User: A tyrosine on a strand, flanked by helices, marks this site on a YafQ family toxin from Actinomycetota. I have a nanobody designed against it.

Target: MLRVAYTAKFQRDVKRLKKKHYDLGPLEALIDLVAQNTPEALEELRRRHNMHDLKGEWSGSRECHVANAGDWLVIWRDEDTFVIFQRTGSHDDLFR

Starting nanobody: EVQLVESGGGLVQAGGSLRLSCVASGIDISFNSLAWYRQPPGNERDWVATIFLKRTHYADSVKGRFTVSRDNAKNTLYLQMNSLEPEDTATYYCWDNLNEIWGQGTLVTVSS

Backbone model:
Amino acid sequence: MLRVAYTAKFQRDVKRLKKKHYDLGPLEALIDLVAQNTPEALEELRRRHNMHDLKGEWSGSRECHVANAGDWLVIWRDEDTFVIFQRTGSHDDLFR
Amino acid sequence: EVQLVESGGGLVQAGGSLRLSCVASGIDISFNSLAWYRQPPGNERDWVATIFLKRTHYADSVKGRFTVSRDNAKNTLYLQMNSLEPEDTATYYCWDNLNEIWGQGTLVTVSS
Repeated sequence: MLRVAYTAKFQRDVKRLKKKHYDLGPLEALIDLVAQNTPEALEELRRRHNMHDLKGEWSGSRECHVANAGDWLVIWRDEDTFVIFQRTGSHDDLFR
Repeated sequence: EVQLVESGGGLVQAGGSLRLSCVASGIDISFNSLAWYRQPPGNERDWVATIFLKRTHYADSVKGRFTVSRDNAKNTLYLQMNSLEPEDTATYYCWDNLNEIWGQGTLVTVSS
């Protein structure tokens, strides 16, 4: 398992979702899955969470969907020995 | 005004237990990423444990012996330290990762 870090923006995003009464359980499960960094976990992220690499200003970061349906995204960056979670929320929250 | 205050440190024999507390005042630390660090005498400050949401992470040297927890209603972070070893001797600091604020530290001394 990789060490996990959270940016200030990620933490503020989570607090905003909590105030909107989101069930944060699926987000916690996704964080665990990303931190595993096994071939099986990466395959699940690709298949069930639509994981892909971001481009442009987000180059070096990855994105996935928290649940199979809905508009709930997570963005993180892989470092050599840890993962940094950068943002979470709806597409409008993150890209507007 | 804004501060984190650690308590619960002291002298304990090897094999003993201590529970550290970190109480925030002037800020709300609910749901923030929080951590414990420790600084052994004459050494740099080392990461010990982190808590965010229900996730906890521990340094290898403390896994299975230390437990980080929080009480959002009391604006408080905890570290339960069991099976203490002389190598655990350090000043323990709490850290609010969101606001980038350190506590003032509490000294833990583990005697053999």

What are the comparisons based on?

Expert: Every structure and effect here comes from a computer prediction of the interface, with nothing measured. Numbering runs sequentially along each chain, with no antibody scheme. All substitutions are in the binder, and each mutant is compared with the working design, the best so far.

User: In CDR1, binder Asn32 hydrogen-bonds to target Lys15. How is predicted binding affected by p.Asn32Ser?

Expert: Positively, and this becomes the working design. Ser32 only grazes target Gln11, but binder Phe31, Ser33 and Leu53 gain packing against target Lys15, Tyr6 and Leu24, respectively. The smaller side chain may let its neighbors settle closer, outweighing two lost hydrogen bonds to Lys15.

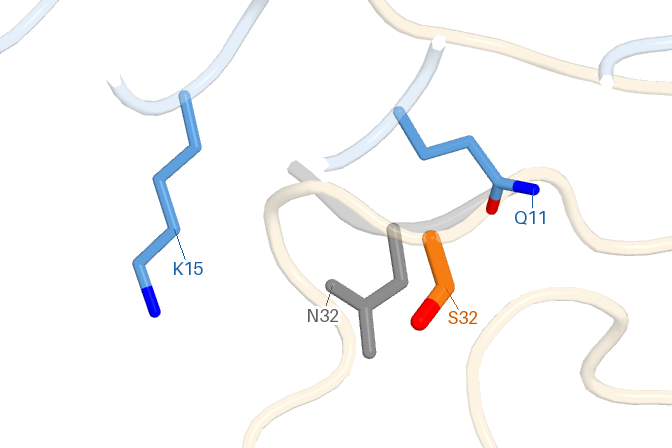
Position 32 in p.Asn32Ser, with the old side chain gray, the new one orange, and target Gln11 and Lys15 blue. Each close-up shows one of several predicted models, with close polar atoms joined by dashes; the text goes by what most predictions agree on, which may be fewer bonds.

User: Binder Leu98, in CDR3, packs against target Ala8 and Gln11, and its backbone hydrogen-bonds to Gln11. How does p.Leu98Ile fare?

Expert: Far worse in the prediction. Ile98 keeps only the Gln11 packing. Branching next to the backbone probably fits poorly against this helix.

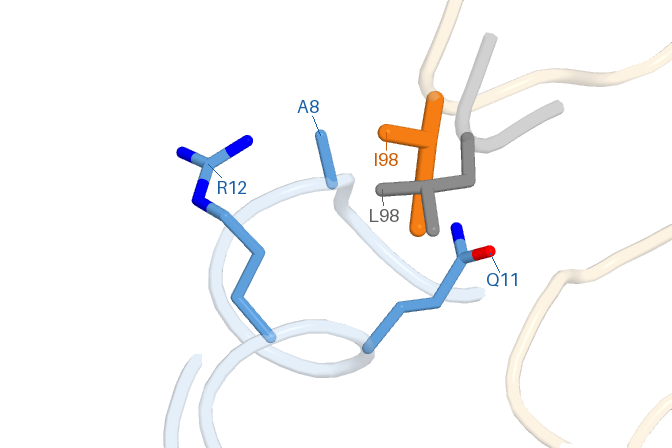
The p.Leu98Ile substitution beside target Ala8, Gln11 and Arg12.

User: Binder His57, in CDR2, touches target Val4 and hydrogen-bonds to Tyr6. Is the binder improved by p.His57Ile?

Expert: It appears not; predicted binding hardly changes, so histidine stays. Ile57 rests against target Arg3 instead, suggesting that the histidine's contacts are replaceable.

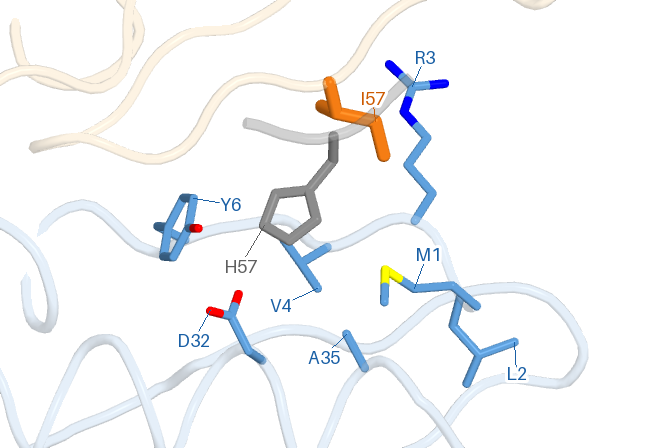
The p.His57Ile substitution near target Arg3, Val4 and Tyr6.

User: In CDR2, binder Leu53 touches target Val14, Leu24 and Glu28, while Lys54 meets Glu28 through packing and a backbone hydrogen bond. Would p.Leu53Asn with p.Lys54Asn bind better or worse?

Expert: Much worse, by prediction, with no reliable placement on the target. Losing both a hydrophobic side chain and a positive charge near Glu28 could explain it, but their shares can't be separated.

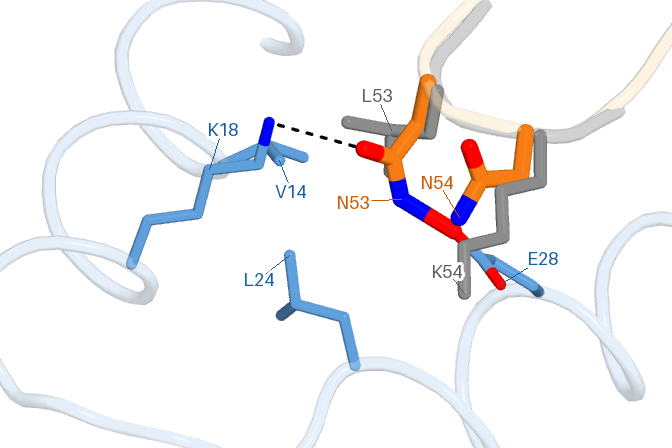
The p.Leu53Asn and p.Lys54Asn substitutions with target Val14, Lys18, Leu24 and Glu28.

User: Binder Lys54 lies against target Glu28, and Leu98 against Ala8 and Gln11. True or false: p.Lys54Arg with p.Leu98Ile weakens predicted binding.

Expert: True, and greatly. Both positions lose their backbone hydrogen bonds, leaving Arg54 against Glu28 and Ile98 against Gln11. The isoleucine causes a large drop alone, so the arginine need not be responsible.

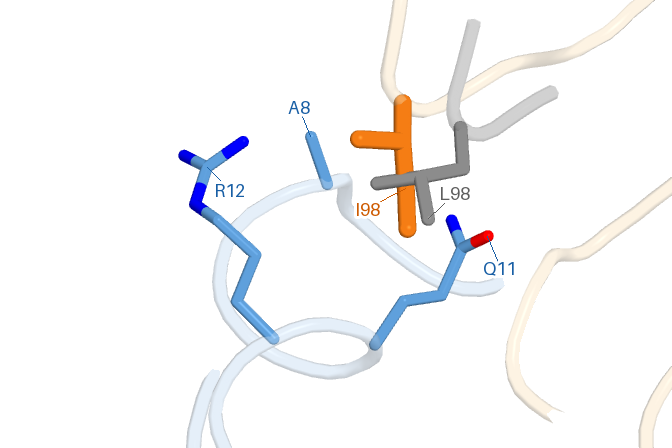
The p.Leu98Ile substitution of this pair, with target Ala8, Gln11 and Arg12.

User: Binder Phe52, in CDR2, nestles among target Tyr6, Phe10, Gln11 and Val14. What does p.Phe52Thr do to binding?

Expert: It is predicted to weaken it sharply, and the complex has no dependable arrangement. Threonine is probably too small and polar to fill this largely hydrophobic patch.

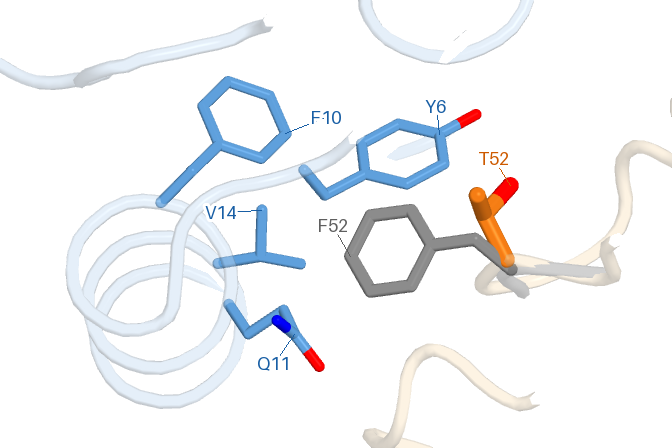
The p.Phe52Thr mutant overlaid on the working design's pose, with target Tyr6, Phe10, Gln11 and Val14.

User: In CDR3, binder Asn97 brushes target Tyr6, Thr7 and Gln11, and Leu98 sits against Ala8 and Gln11. How does p.Asn97Arg with p.Leu98Tyr compare?

Expert: It fares far worse in the model, which can't place it with confidence. Two larger side chains may crowd the target helix, though either alone could be the cause.

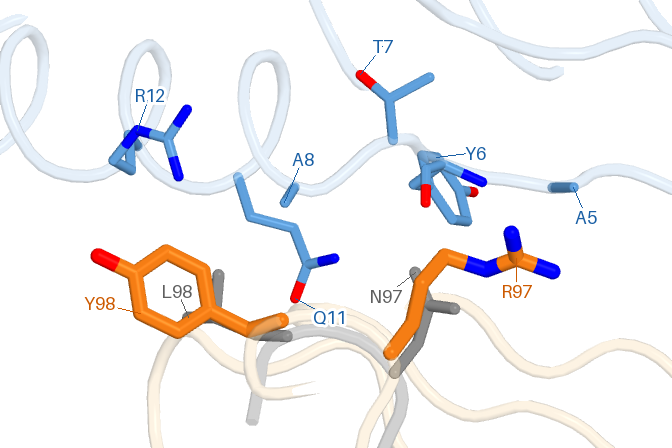
The p.Asn97Arg and p.Leu98Tyr substitutions near target Tyr6, Thr7, Ala8, Gln11 and Arg12.

User: Given those light contacts of binder Asn97 with target Tyr6, Thr7 and Gln11, is p.Asn97Gly an improvement?

Expert: It appears so in the prediction, and the working design now carries Ser32 and Gly97. The glycine backbone hydrogen-bonds to target Gln11, although binder Leu98 leaves Ala8. Having no side chain likely lets the loop approach Gln11 more closely.

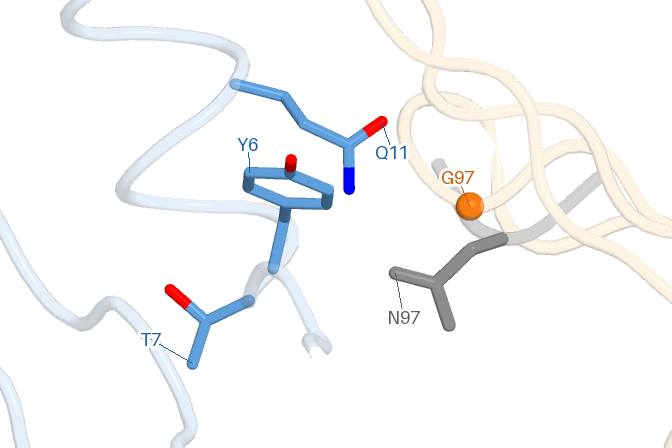
The p.Asn97Gly substitution with target Tyr6, Thr7 and Gln11.

User: Binder Phe31, in CDR1, lies along target Lys15 and Lys18, and Phe52 occupies the patch beside Tyr6. Would p.Phe31Gln with p.Phe52Thr bind better or worse?

Expert: Far worse, as computed, with its position on the target uncertain. Thr52 alone has that effect, so this says little about Gln31.

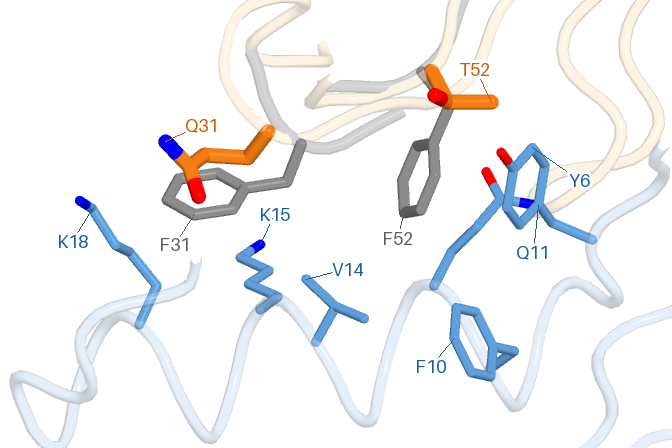
The p.Phe31Gln and p.Phe52Thr mutant overlaid on the working design's pose, with target Tyr6, Phe10, Val14, Lys15 and Lys18.

User: Binder Phe52 contacts target Tyr6, Phe10, Gln11 and Val14. True or false: p.Phe52Met lowers predicted affinity.

Expert: True, though less than threonine does. Met52 reaches the same residues, so the contacts don't explain the drop. A flexible chain may fit less snugly than a flat aromatic ring.

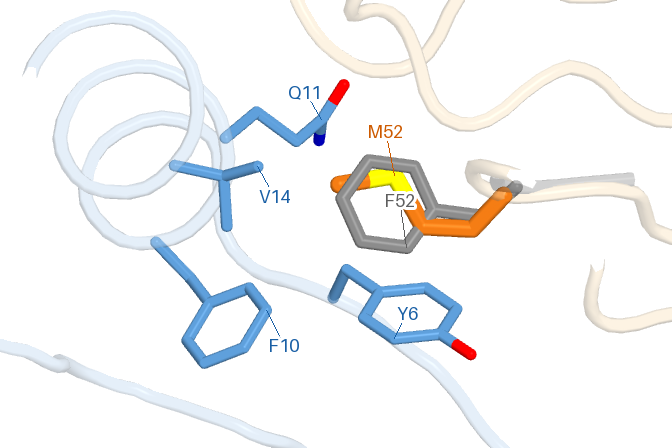
The p.Phe52Met substitution among target Tyr6, Phe10, Gln11 and Val14.

User: Binder Phe31 touches target Lys15 and Lys18, and His57 meets Val4 and Tyr6. How is binding affected by p.Phe31Glu with p.His57Ile?

Expert: Negatively, according to the prediction. Glu31 forms a salt bridge with Lys15 but leaves Lys18, Ile57 touches target Met1 and Val4, and binder Leu98 loses its hydrogen bond to Gln11. Since Ile57 is about neutral on an earlier design, suspicion falls on Glu31. An exposed salt bridge may not replace a ring lying along the lysines' hydrocarbon stems.

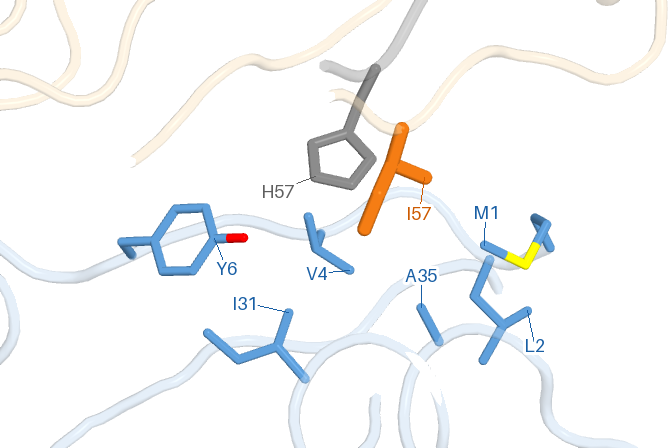
The p.His57Ile substitution of this pair, with target Met1, Val4 and Tyr6.

User: With binder Phe31 on target Lys15 and Lys18, and Phe52 between Tyr6 and Val14, how does p.Phe31Leu plus p.Phe52Val fare?

Expert: Much worse in the model, and no trustworthy pose emerges. Both residues stay hydrophobic, so size or shape probably matters. Val52 is the likelier cause, given the other results there, but it isn't isolated.

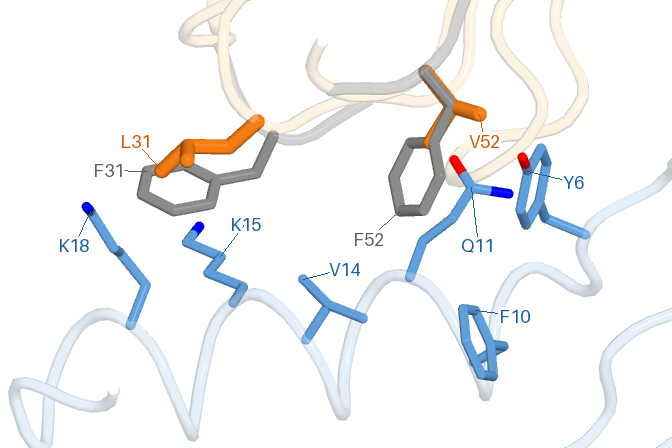
The p.Phe31Leu and p.Phe52Val mutant overlaid on the working design's pose, with target Tyr6, Phe10, Val14, Lys15 and Lys18.

User: Binder Ser33, in CDR1, touches target Tyr6 and Gln11, with a backbone hydrogen bond to Gln11. Does p.Ser33Leu improve the binder?

Expert: It appears not; predicted binding worsens greatly. Leu33 keeps the Gln11 contacts but loses Tyr6. Binder Leu53 also comes off target Val14 and Leu24, and Lys54 loses its hydrogen bond to Glu28, so the added bulk may displace CDR2.

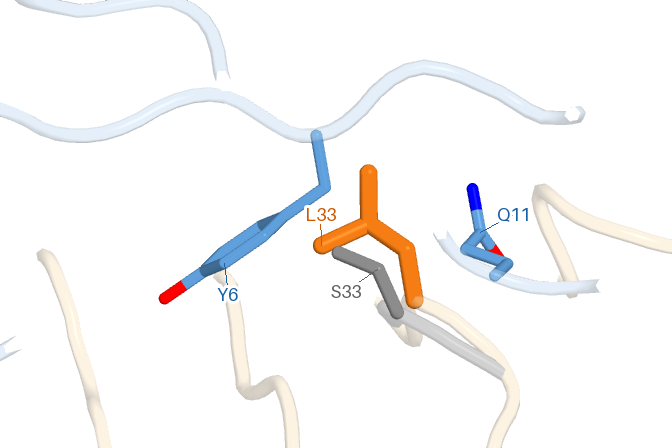
The p.Ser33Leu substitution with target Tyr6 and Gln11.

User: Binder Leu98 now packs against target Gln11 and Arg12, still bonding to Gln11 through its backbone. Would p.Leu98Ser bind better or worse?

Expert: It is expected to bind far worse. Ser98 makes backbone hydrogen bonds to both residues but no longer packs against Arg12. Together with the isoleucine result, this suggests that leucine's particular shape matters more than an extra hydrogen bond.

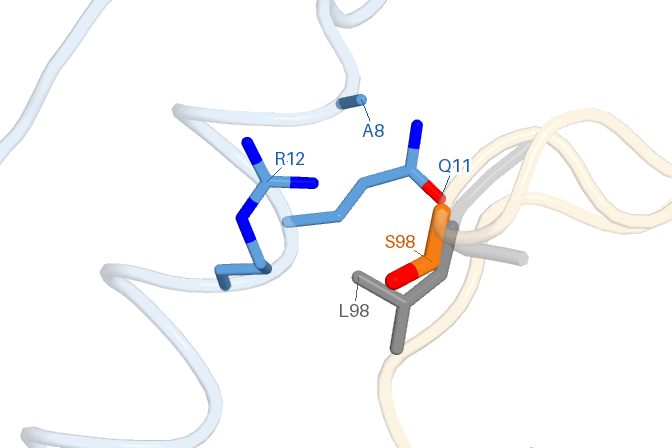
The p.Leu98Ser substitution with target Ala8, Gln11 and Arg12.

User: In CDR2, binder Lys54 and Arg55 both touch target Glu28, and Arg55 forms a salt bridge with Asp32. True or false: p.Lys54Arg with p.Arg55Ser makes a weaker binder.

Expert: False; predicted binding barely shifts, and the working design stands. Arg54 gains a salt bridge with Glu28, while Ser55 hydrogen-bonds to Asp32. One salt bridge may compensate for the other along this acidic helix face.

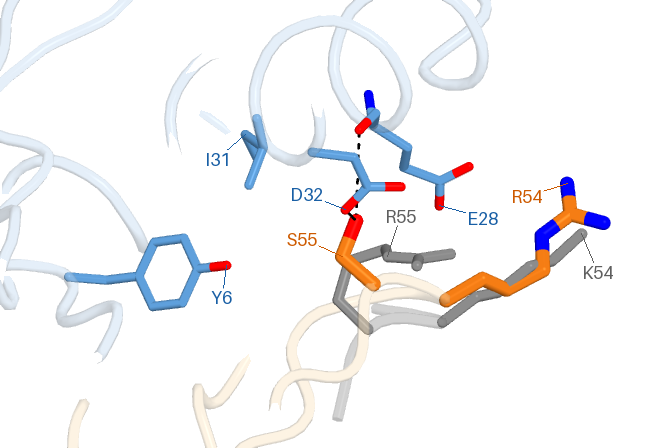
The p.Lys54Arg and p.Arg55Ser substitutions near target Tyr6, Glu28, Ile31 and Asp32.

User: Binder His57 still touches target Val4 and hydrogen-bonds to Tyr6. How does p.His57Thr affect binding?

Expert: It doesn't, really, in the prediction, so it isn't kept. Thr57 makes no lasting target contact, which again implies that the histidine contributes little.

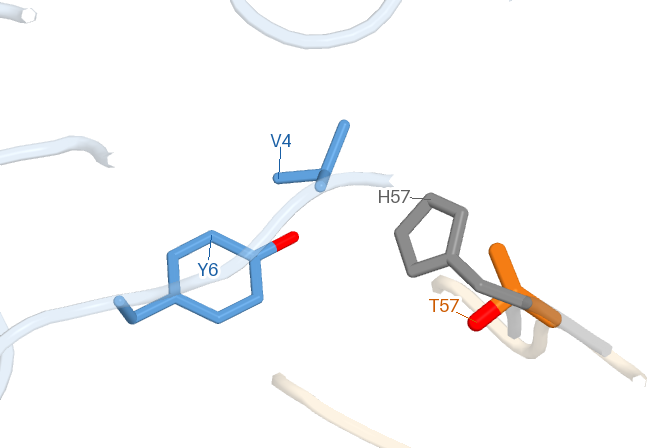
The p.His57Thr substitution with target Val4 and Tyr6.

User: Binder Phe52 sits against target Tyr6, Phe10, Gln11 and Val14. How does p.Phe52Trp compare with the working design?

Expert: It is predicted to fare far worse. Trp52 touches the same residues, but binder Leu53 loses target Val14 and Leu24. The larger ring probably pushes its neighbor away, so aromaticity alone doesn't seem enough.

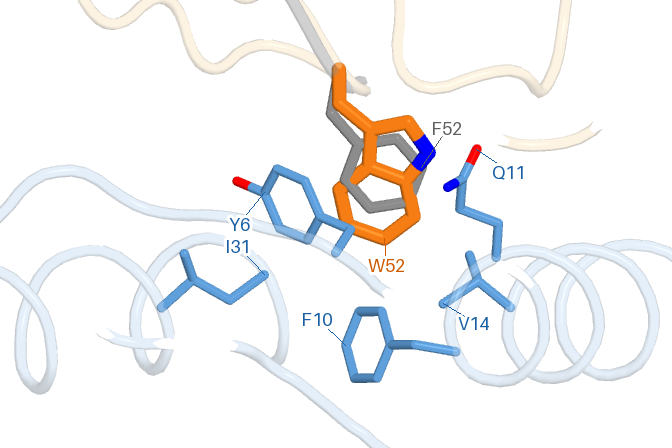
The p.Phe52Trp substitution with target Tyr6, Phe10, Gln11, Val14 and Ile31.

User: Binder Ser30, in CDR1, has no stable target contact, and His57 meets target Val4 and Tyr6. Is the binder improved by p.Ser30Thr with p.His57Glu?

Expert: It appears so in the model, and both are carried forward. Thr30 stays clear of the target. Glu57 packs against target Arg3 and hydrogen-bonds to the Val4 backbone, while binder framework Tyr37 gains a hydrogen bond to Arg3. A negative charge plausibly suits this basic spot, but neither substitution is tested alone.

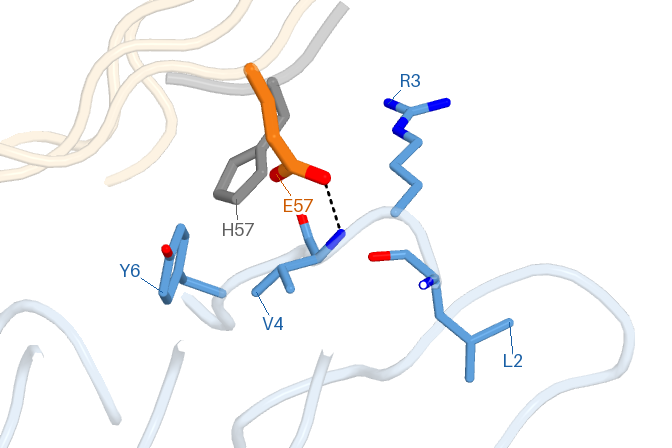
The p.His57Glu substitution of this pair, with target Leu2, Arg3, Val4 and Tyr6.

User: Which design is best overall?

Expert: That last mutant, carrying p.Ser30Thr, p.Asn32Ser, p.His57Glu and p.Asn97Gly. It is predicted to bind far better than the starting nanobody, with a confidently modelled interface.

Final nanobody: EVQLVESGGGLVQAGGSLRLSCVASGIDITFSSLAWYRQPPGNERDWVATIFLKRTEYADSVKGRFTVSRDNAKNTLYLQMNSLEPEDTATYYCWDGLNEIWGQGTLVTVSS

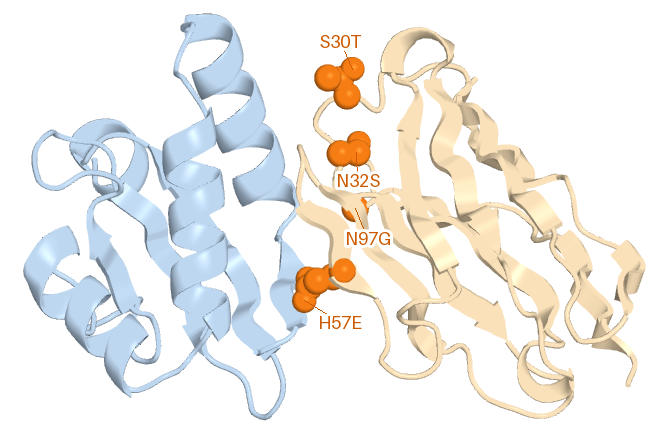
The whole final complex, with the target pale blue, the binder pale orange, and side chains that differ from the start as orange spheres.

User: So what does this target want from a binder?

Expert: The predictions favor phenylalanine at binder position 52, filling the patch of target Tyr6, Phe10, Gln11 and Val14, with Leu53 extending the hydrophobic contact to Leu24. They favor small residues at binder positions 32, 33 and 97, and leucine at 98, with the backbones of 33, 97 and 98 hydrogen-bonding to target Gln11.

Around that center, they tentatively favor binder Phe31 along target Lys15 and Lys18, and a positive charge at 54 or 55 facing target Glu28 and Asp32. Binder position 57 is tolerant, and glutamate beside target Arg3 may help. The changes they argue against are resizing Phe52, adding bulk at 33, replacing Leu98 with isoleucine or serine, enlarging 97 and 98 together, and swapping both Leu53 and Lys54 for asparagine.